Designing a minibinder against glutaredoxin-1 from Rhabditida

This site on glutaredoxin-1 from Rhabditida poses a problem of mixed chemistry. Tyrosines, a proline, a cysteine and a valine sit among serines and basic residues, spread across loops and a helix. A binder has to cover the nonpolar surfaces while offering partners to any polar groups it takes out of water.

Target sequence: MANTAVMKLSTPVLQAGATQRQQSEAKYSMFNIKMSNVKNYVDALIASKKVVVFSKSYCPYCTKARKALASFPLKEDALEWIEINERSDCSQIQDYLLSVTGSRSVPRVFIGGEFFGGGDQTAAAKQSGLLEKKLRAVAAI

Starting minibinder, 80 residues: NSQLEEILRLAETPEMLDLAEMLLELGETPEDTIAYLYFARERRRRARAQGKKIPPMDEINAEFFERLEPILARRAAAAQ

Computed backbone of the complex, before any changes:
């Protein structure tokens, strides 16, 4: 796991007797490394898959997006569905998604490397025909 | 606001609070958000009172949205 490997390599060993400043500096460095790893992970995933959805398993809006997408015969490996609620980097993923989409809310649906919308927008796009058009444009169906 | 304080008080789990905050961000009223929290609390209370395992939050939330969908559709139509 990239976050775990970065923590092992870049995290100062905190020992009994470390100063408050040294502990704060270690925490700050760890936070920045985690955010860099999340940015790299999310950007690479969005670019590498035709449809990428960041989701939480308990969110009904995510279920709405899943149903809309499931109504189409998506090609094998076209869809990457990421459940983030049990991940240790969940909050960092949401912070990054806020910076690139304008919201921490899930779902965040990306099609062809571009932010497409949340759950309501995806369901509305199914009803209007826009979702099918976009999926065909990126050859996801 | 006293409704935001009530939302914080009513959320029994981080998942309940996270969904409540998401509902507000997505434009749901505090009243409807509070209704969700009371529904989830009662569903959890009922399971405990019956000695049953508390249902996972995805099940509780799906049940709420099934019950609420017809009411919200009627409200949206009336508001137009």
């Amino acid at each position: 796991m990239a976050n775990t490997a970065v923590m092992k390599l870049s995290t100062p060993v905190l020992q009994a007797g470390a100063t408050q400043r040294q502990q704060s500096e270690a925490k700050y460095s760890m936070f920045n490394i985690k955010m860099s790893n999340v940015k790299n992970y999310v950007d690479a995933l969005i670019a590498s898959k035709k449809v990428v959805v960041f989701s939480k398993s308990y969110c009904p809006y995510c279920t709405k997006a899943r149903k809309a997408l499931a109504s189409f015969p998506l090609k094998e490996d076209a869809l990457e569905w990421i459940e983030i609620n049990e991940r240790s980097d969940c909050s960092q993923i949401q912070d990054y998604l806020l910076s690139v989409t304008g919201s921490r809310s899930v779902p965040r649906v990306f099609i062809g490397g571009e932010f497409f919308g949340g759950g309501d927008q995806t369901a509305a796009a199914k009803q209007s025909g826009l979702l099918e058009k976009k999926l065909r444009a990126v050859a996801a169906i | 606001n006293s409704q935001l304080e009530e939302i914080l008080r009513l959320a029994e789990t981080p998942e309940m609070l996270d969904l409540a905050e998401m509902l507000l961000e997505l434009g749901e009223t505090p009243e409807d958000t509070i209704a969700y929290l009371y529904f989830a609390r009662e569903r959890r209370r009922r399971a405990r009172a019956q000695g049953k395992k508390i249902p996972p939050m995805d099940e509780i939330n799906a049940e709420f949205f099934e019950r609420l969908e017809p009411i919200l559709a009627r409200r949206a139509a009336a508001a137009q």

All structures and binding effects described here come from computation rather than measurement.

In the starting model, the binder's helix 2 presents Glu15, Asp18, Leu19, Met22, Leu23, Glu25 and Leu26 to the target, and its helix 4 adds Asp58, Asn61 and Phe65. Watch the overlapping numbers, since Tyr58 and Tyr61 always belong to the target. Each round applies its swaps to the best design so far and is judged against that design.

1. Under Met22Ala and Asp58Arg, predicted affinity for the target goes down. Binder Met22 originally rests against target Cys59, Ser105 and Val106, while binder Asp58 lies against target Tyr58. The variant has no reliable bound model, so its contacts are unknown. Alanine plausibly leaves methionine's space unfilled, but the effects of the two swaps cannot be separated.

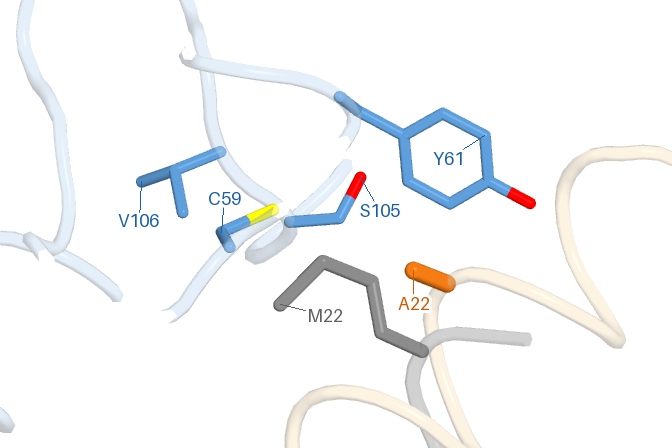
Met22Ala beside target Cys59, Tyr61, Ser105 and Val106, with the old side chain gray, the new one orange and target residues blue. Throughout, dashed lines are the polar contacts of just the one model drawn; the description keeps to bonds found in a majority of the models.

2. The pairing of Glu15Tyr and Glu28Tyr appears detrimental to predicted binding. Binder Glu15 leans on target Tyr58 beforehand, and Glu28, in a binder loop, only grazes target Tyr61. Aromatic rings could in principle stack with those tyrosines, but no convincing complex emerges, and either swap could be responsible.

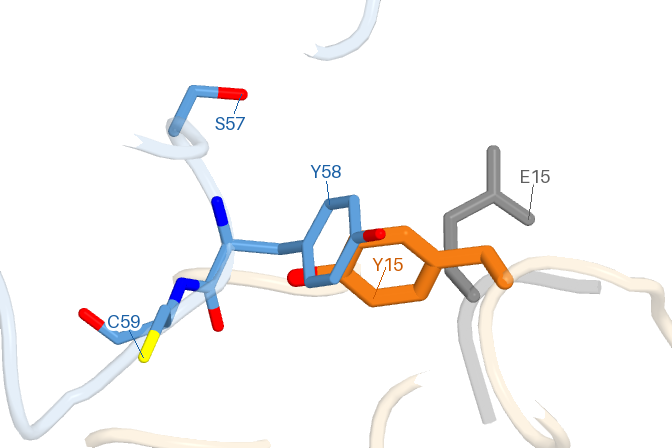
Glu15Tyr, overlaid on the earlier design's pose, near target Ser57, Tyr58 and Cys59.

3. Introducing Glu15Trp is expected to lower binding to the target. This time only the helix 2 glutamate beside target Tyr58 changes, and the variant cannot be placed with confidence. The indole may fit poorly there, or the lost carboxylate may matter.

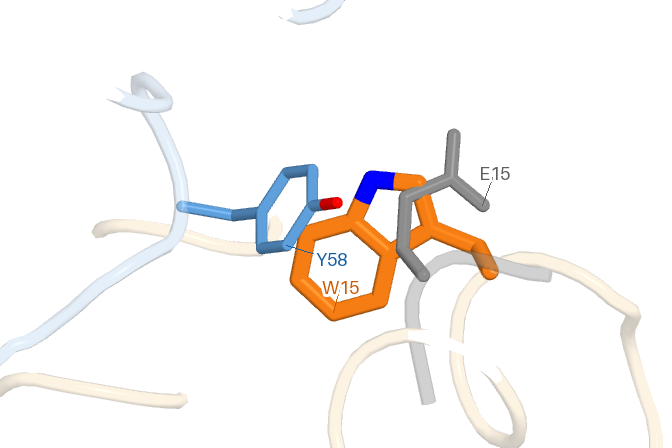
Glu15Trp next to target Tyr58, superimposed on the earlier design's pose.

4. When Glu25Gln and Phe65Met are applied, modelled contact with the target should weaken. Binder Glu25 starts out hydrogen-bonded to target Ser103, and binder Phe65 covers target Pro60 and Tyr61. One swap removes a charge and the other a flat ring suited to packing against proline. Either could be costly, and the new geometry is too uncertain to tell which.

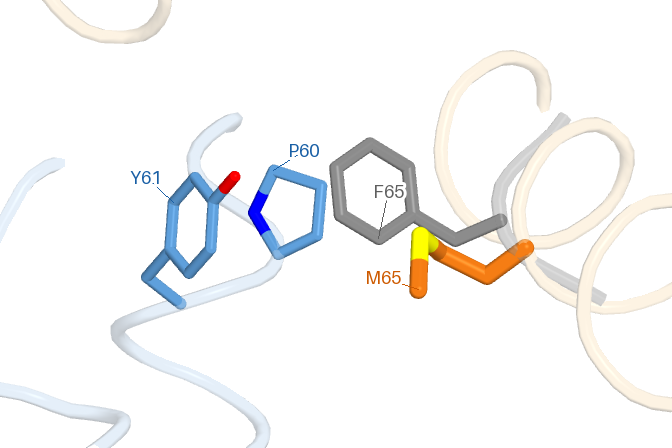
Phe65Met, laid onto the earlier design's pose, with target Pro60 and Tyr61.

5. Versus the best design so far, the Glu15Ala variant is predicted to be the weaker binder. Alanine removes most of the side chain that meets target Tyr58, and no dependable pose results. With both a small and a large replacement losing, I infer that glutamate's particular reach or charge suits this position.

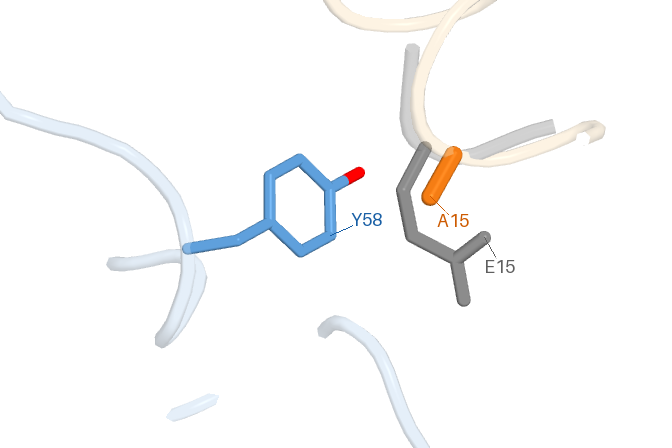
Glu15Ala and target Tyr58, shown in the earlier design's pose.

6. The binder bearing Met22Leu is computed to stick to the target worse than the best design so far. Leucine keeps the position hydrophobic, yet its placement is unresolved. Methionine's flexible, unbranched chain may follow the surface of target Cys59, Ser105 and Val106 in a way that a branched one cannot.

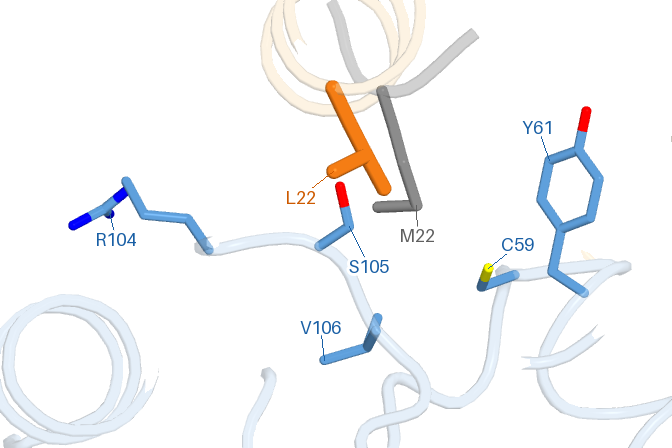
Met22Leu, overlaid on the earlier design's pose, among target Cys59, Tyr61, Arg104, Ser105 and Val106.

7. Under Asp58Lys, predicted affinity for the target goes up. This helix 4 position lies against target Tyr58 both before and after, so the contacts alone do not explain the gain. A longer carbon chain may be a better neighbour for the ring than a short, strongly hydrated carboxylate. Lys58 is carried forward.

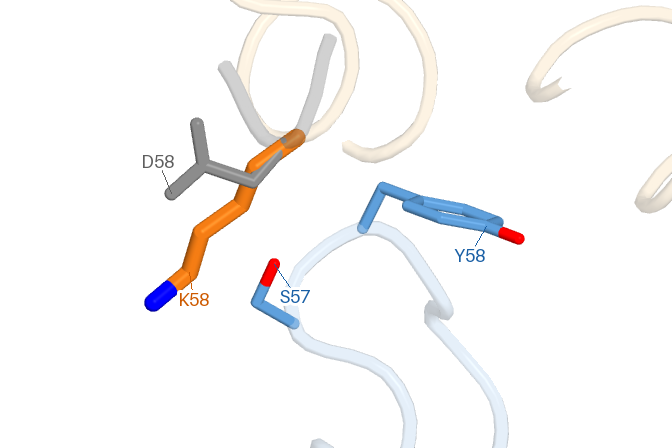
Asp58Lys on the binder, beside target Ser57 and Tyr58.

8. Asp18Ser appears severely detrimental to predicted binding. On helix 2, binder Asp18 forms a salt bridge with target Lys56 and both hydrogen-bonds to and rests against target Tyr58. The serine variant gives no trustworthy complex. Its short, neutral side chain presumably cannot serve both partners.

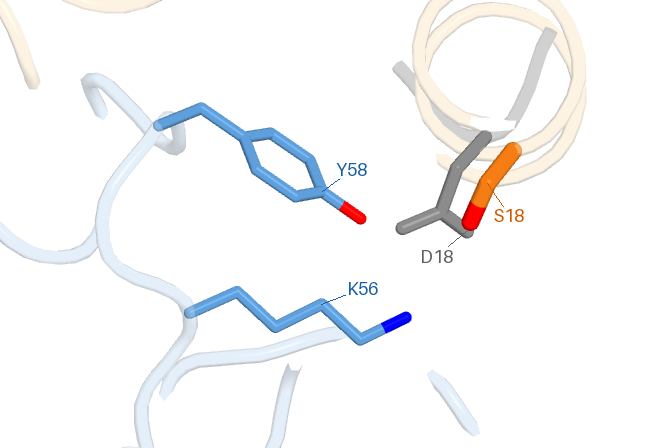
Asp18Ser, superimposed on the earlier design's pose, with target Lys56 and Tyr58.

9. Introducing Leu23Met is expected to raise binding to the target substantially. Like the leucine, this helix 2 methionine touches target Tyr61, but now binder Leu19 and Met22 also close against that ring, and binder Glu28 hydrogen-bonds to the same tyrosine. The more pliable side chain may let its neighbours settle around Tyr61. Met23 joins Lys58 in the best design so far.

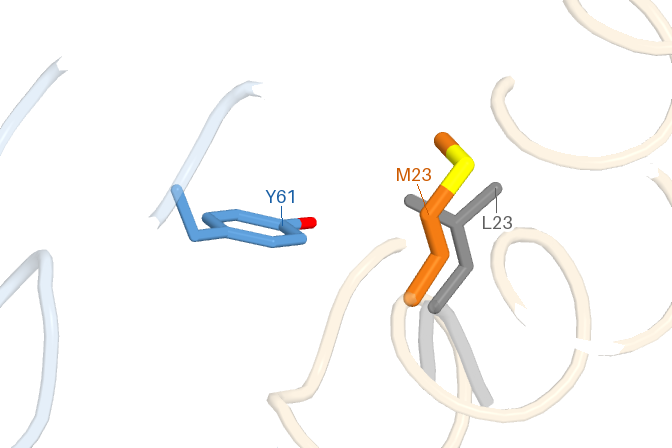
Leu23Met alongside target Tyr61.

10. When Met22Ser is applied, modelled contact with the target should weaken. Binder Met22 by now spans target Cys59, Tyr61, Ser105 and Val106, whereas serine keeps no consistent contact with the target. A small polar group probably leaves this patch uncovered.

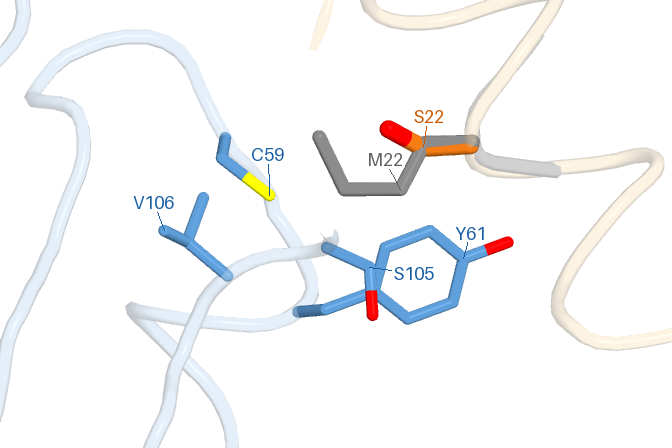
Met22Ser with target Cys59, Tyr61, Ser105 and Val106.

11. Versus the best design so far, the Asn61Met variant is predicted to be by far the weaker binder. Binder Asn61, on helix 4, hydrogen-bonds to the backbone of target Tyr58 and sits against target Pro60. With methionine, the binding mode is uncertain. A thioether cannot stand in for the amide in that hydrogen bond, which is a likely reason for the loss.

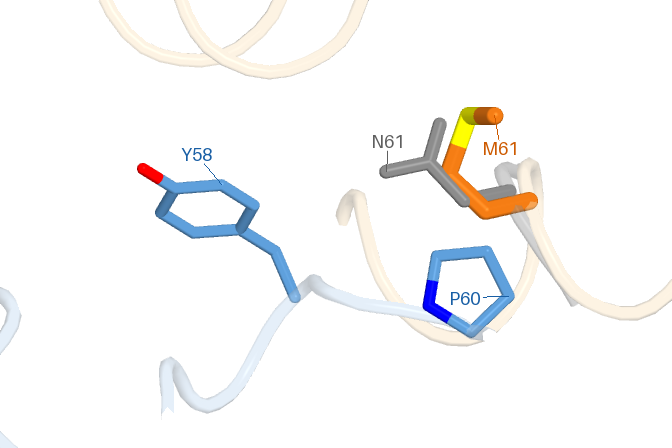
Asn61Met on the binder, near target Tyr58 and Pro60.

12. The binder bearing Leu26Val and Leu72Lys is computed to stick to the target much better than the best design so far. Binder Leu26 at this stage touches target Tyr61 and Ser105, and valine retains only Tyr61. Meanwhile, binder Glu25 gains a hydrogen bond to the backbone of target Arg104, and binder Glu28 settles against Tyr61. Position 72, on helix 4, makes no lasting target contact as either residue. The smaller valine may permit a closer approach, but neither swap is tested alone, so neither can take the credit. Both are kept.

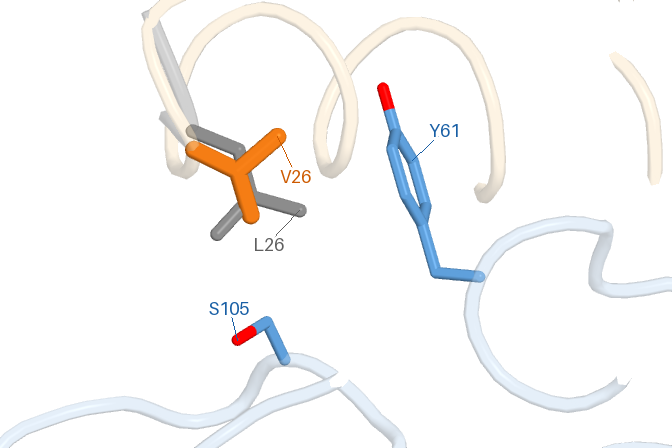
Leu26Val beside target Tyr61 and Ser105.

13. Under Met22Phe, predicted affinity for the target falls sharply. The ring still meets target Ser105 and Val106 and newly reaches Lys56, but gives up Cys59 and Tyr61. The contacts that binder Glu25 and Glu28 gained in round 12 also disappear, suggesting that a rigid, bulky group here disturbs the neighbouring interface.

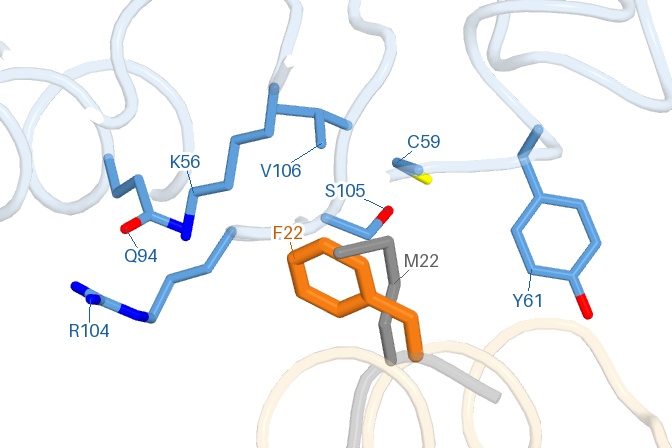
Met22Phe among target Lys56, Cys59, Tyr61, Gln94, Arg104, Ser105 and Val106.

14. Asp18Lys appears highly detrimental to computed binding. The swap puts a positive charge where the binder had a salt bridge to target Lys56, and no credible bound arrangement is found. Repulsion may contribute, although the serine result suggests that losing aspartate is damaging enough.

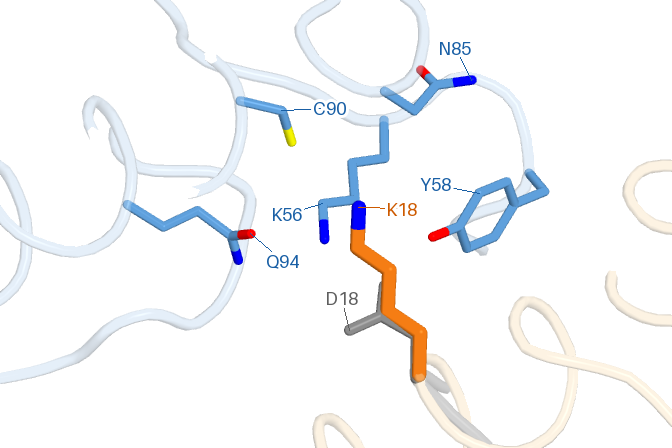
Asp18Lys, laid onto the earlier design's pose, with target Lys56, Tyr58, Asn85, Cys90 and Gln94.

15. Introducing Asp18Gln with Lys58Leu is expected to lower binding greatly. Binder Gln18 keeps the interactions with target Tyr58, but offers target Lys56 a hydrogen bond in place of the salt bridge. Binder Leu58 lies against Tyr58 as lysine did, while binder Glu28 loses its packing against target Tyr61. The missing charge pair is my suspect, given the other swaps at position 18, but leucine's share is unknown.

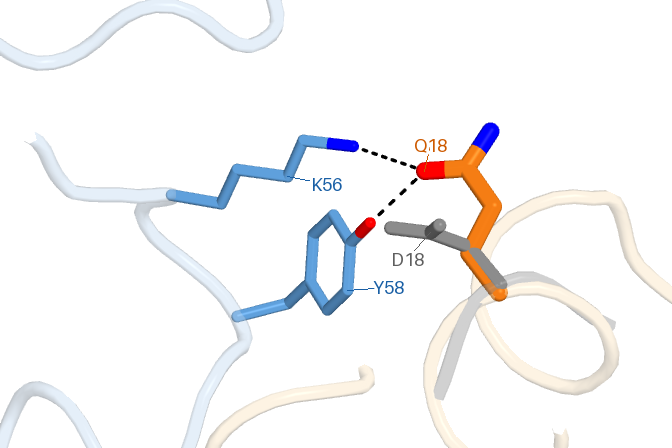
Asp18Gln next to target Lys56 and Tyr58.

16. When Lys58Phe is applied, modelled binding should persist about unchanged. Both binder side chains rest against target Tyr58. This suggests that round 7 owes more to removing aspartate or adding nonpolar surface than to positive charge. Lys58 stays.

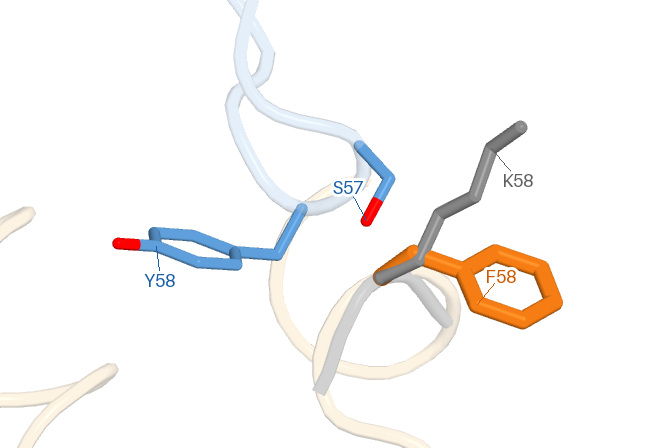
Lys58Phe on the binder, with target Ser57 and Tyr58.

17. Versus the best design so far, the Ala40Tyr variant is predicted to be the weaker binder. Neither residue at this helix 3 position holds a contact with the target, yet the interface shifts. Binder Glu25 trades its hydrogen bond to the target's Arg104 backbone for one to Ser105, and binder Met57 reaches target Tyr58. Binder Asp18 stops packing against Tyr58, as does binder Leu19 against Tyr61. The added bulk may act indirectly by altering how the binder's helices sit together.

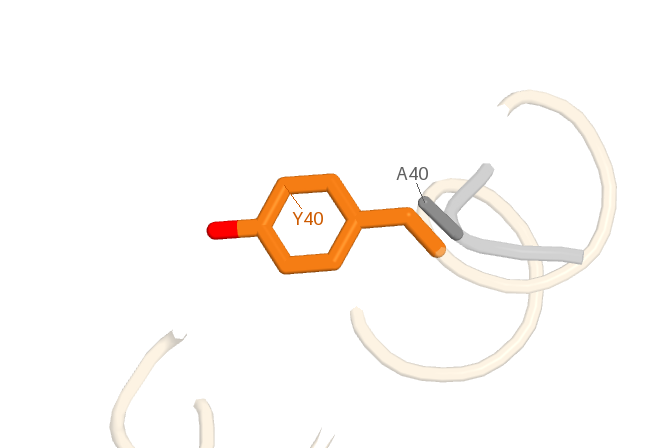
Ala40Tyr, with no target residue near enough to be drawn.

The best design overall comes from round 12 and carries Leu23Met, Leu26Val, Asp58Lys and Leu72Lys. It is predicted to bind far better than the starting design, and its interface is modelled with confidence.

Final sequence: NSQLEEILRLAETPEMLDLAEMMLEVGETPEDTIAYLYFARERRRRARAQGKKIPPMKEINAEFFERLEPIKARRAAAAQ

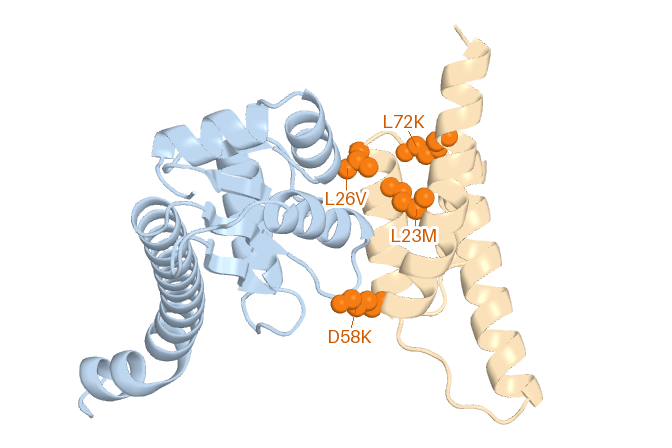
The whole final complex, with the target pale blue, the binder pale orange and the side chains that differ from the start as orange spheres.

For this target, the predictions favor a binder that surrounds both tyrosines and keeps specific polar partners. Around target Tyr58, that means binder Glu15, Asp18 paired with target Lys56, and Asn61 bonded to the target backbone. Binder position 58 is more permissive, with lysine and phenylalanine doing about equally well.

Around target Pro60 and Tyr61, they favor flexible methionines at binder positions 22 and 23, flanked by Leu19, Phe65 and Val26, the last tested only together with Lys72. Acidic binder residues complete the modelled interface: Glu25 engages target Ser103 and the Arg104 backbone, Glu28 engages Tyr61, and Glu69 forms a salt bridge with target Lys64. The predictions argue against replacing the binder's acids at 15 and 18, trading its Asn61 amide for a hydrophobic group, putting a small, branched or aromatic side chain at 22, or adding a bulky ring at 40.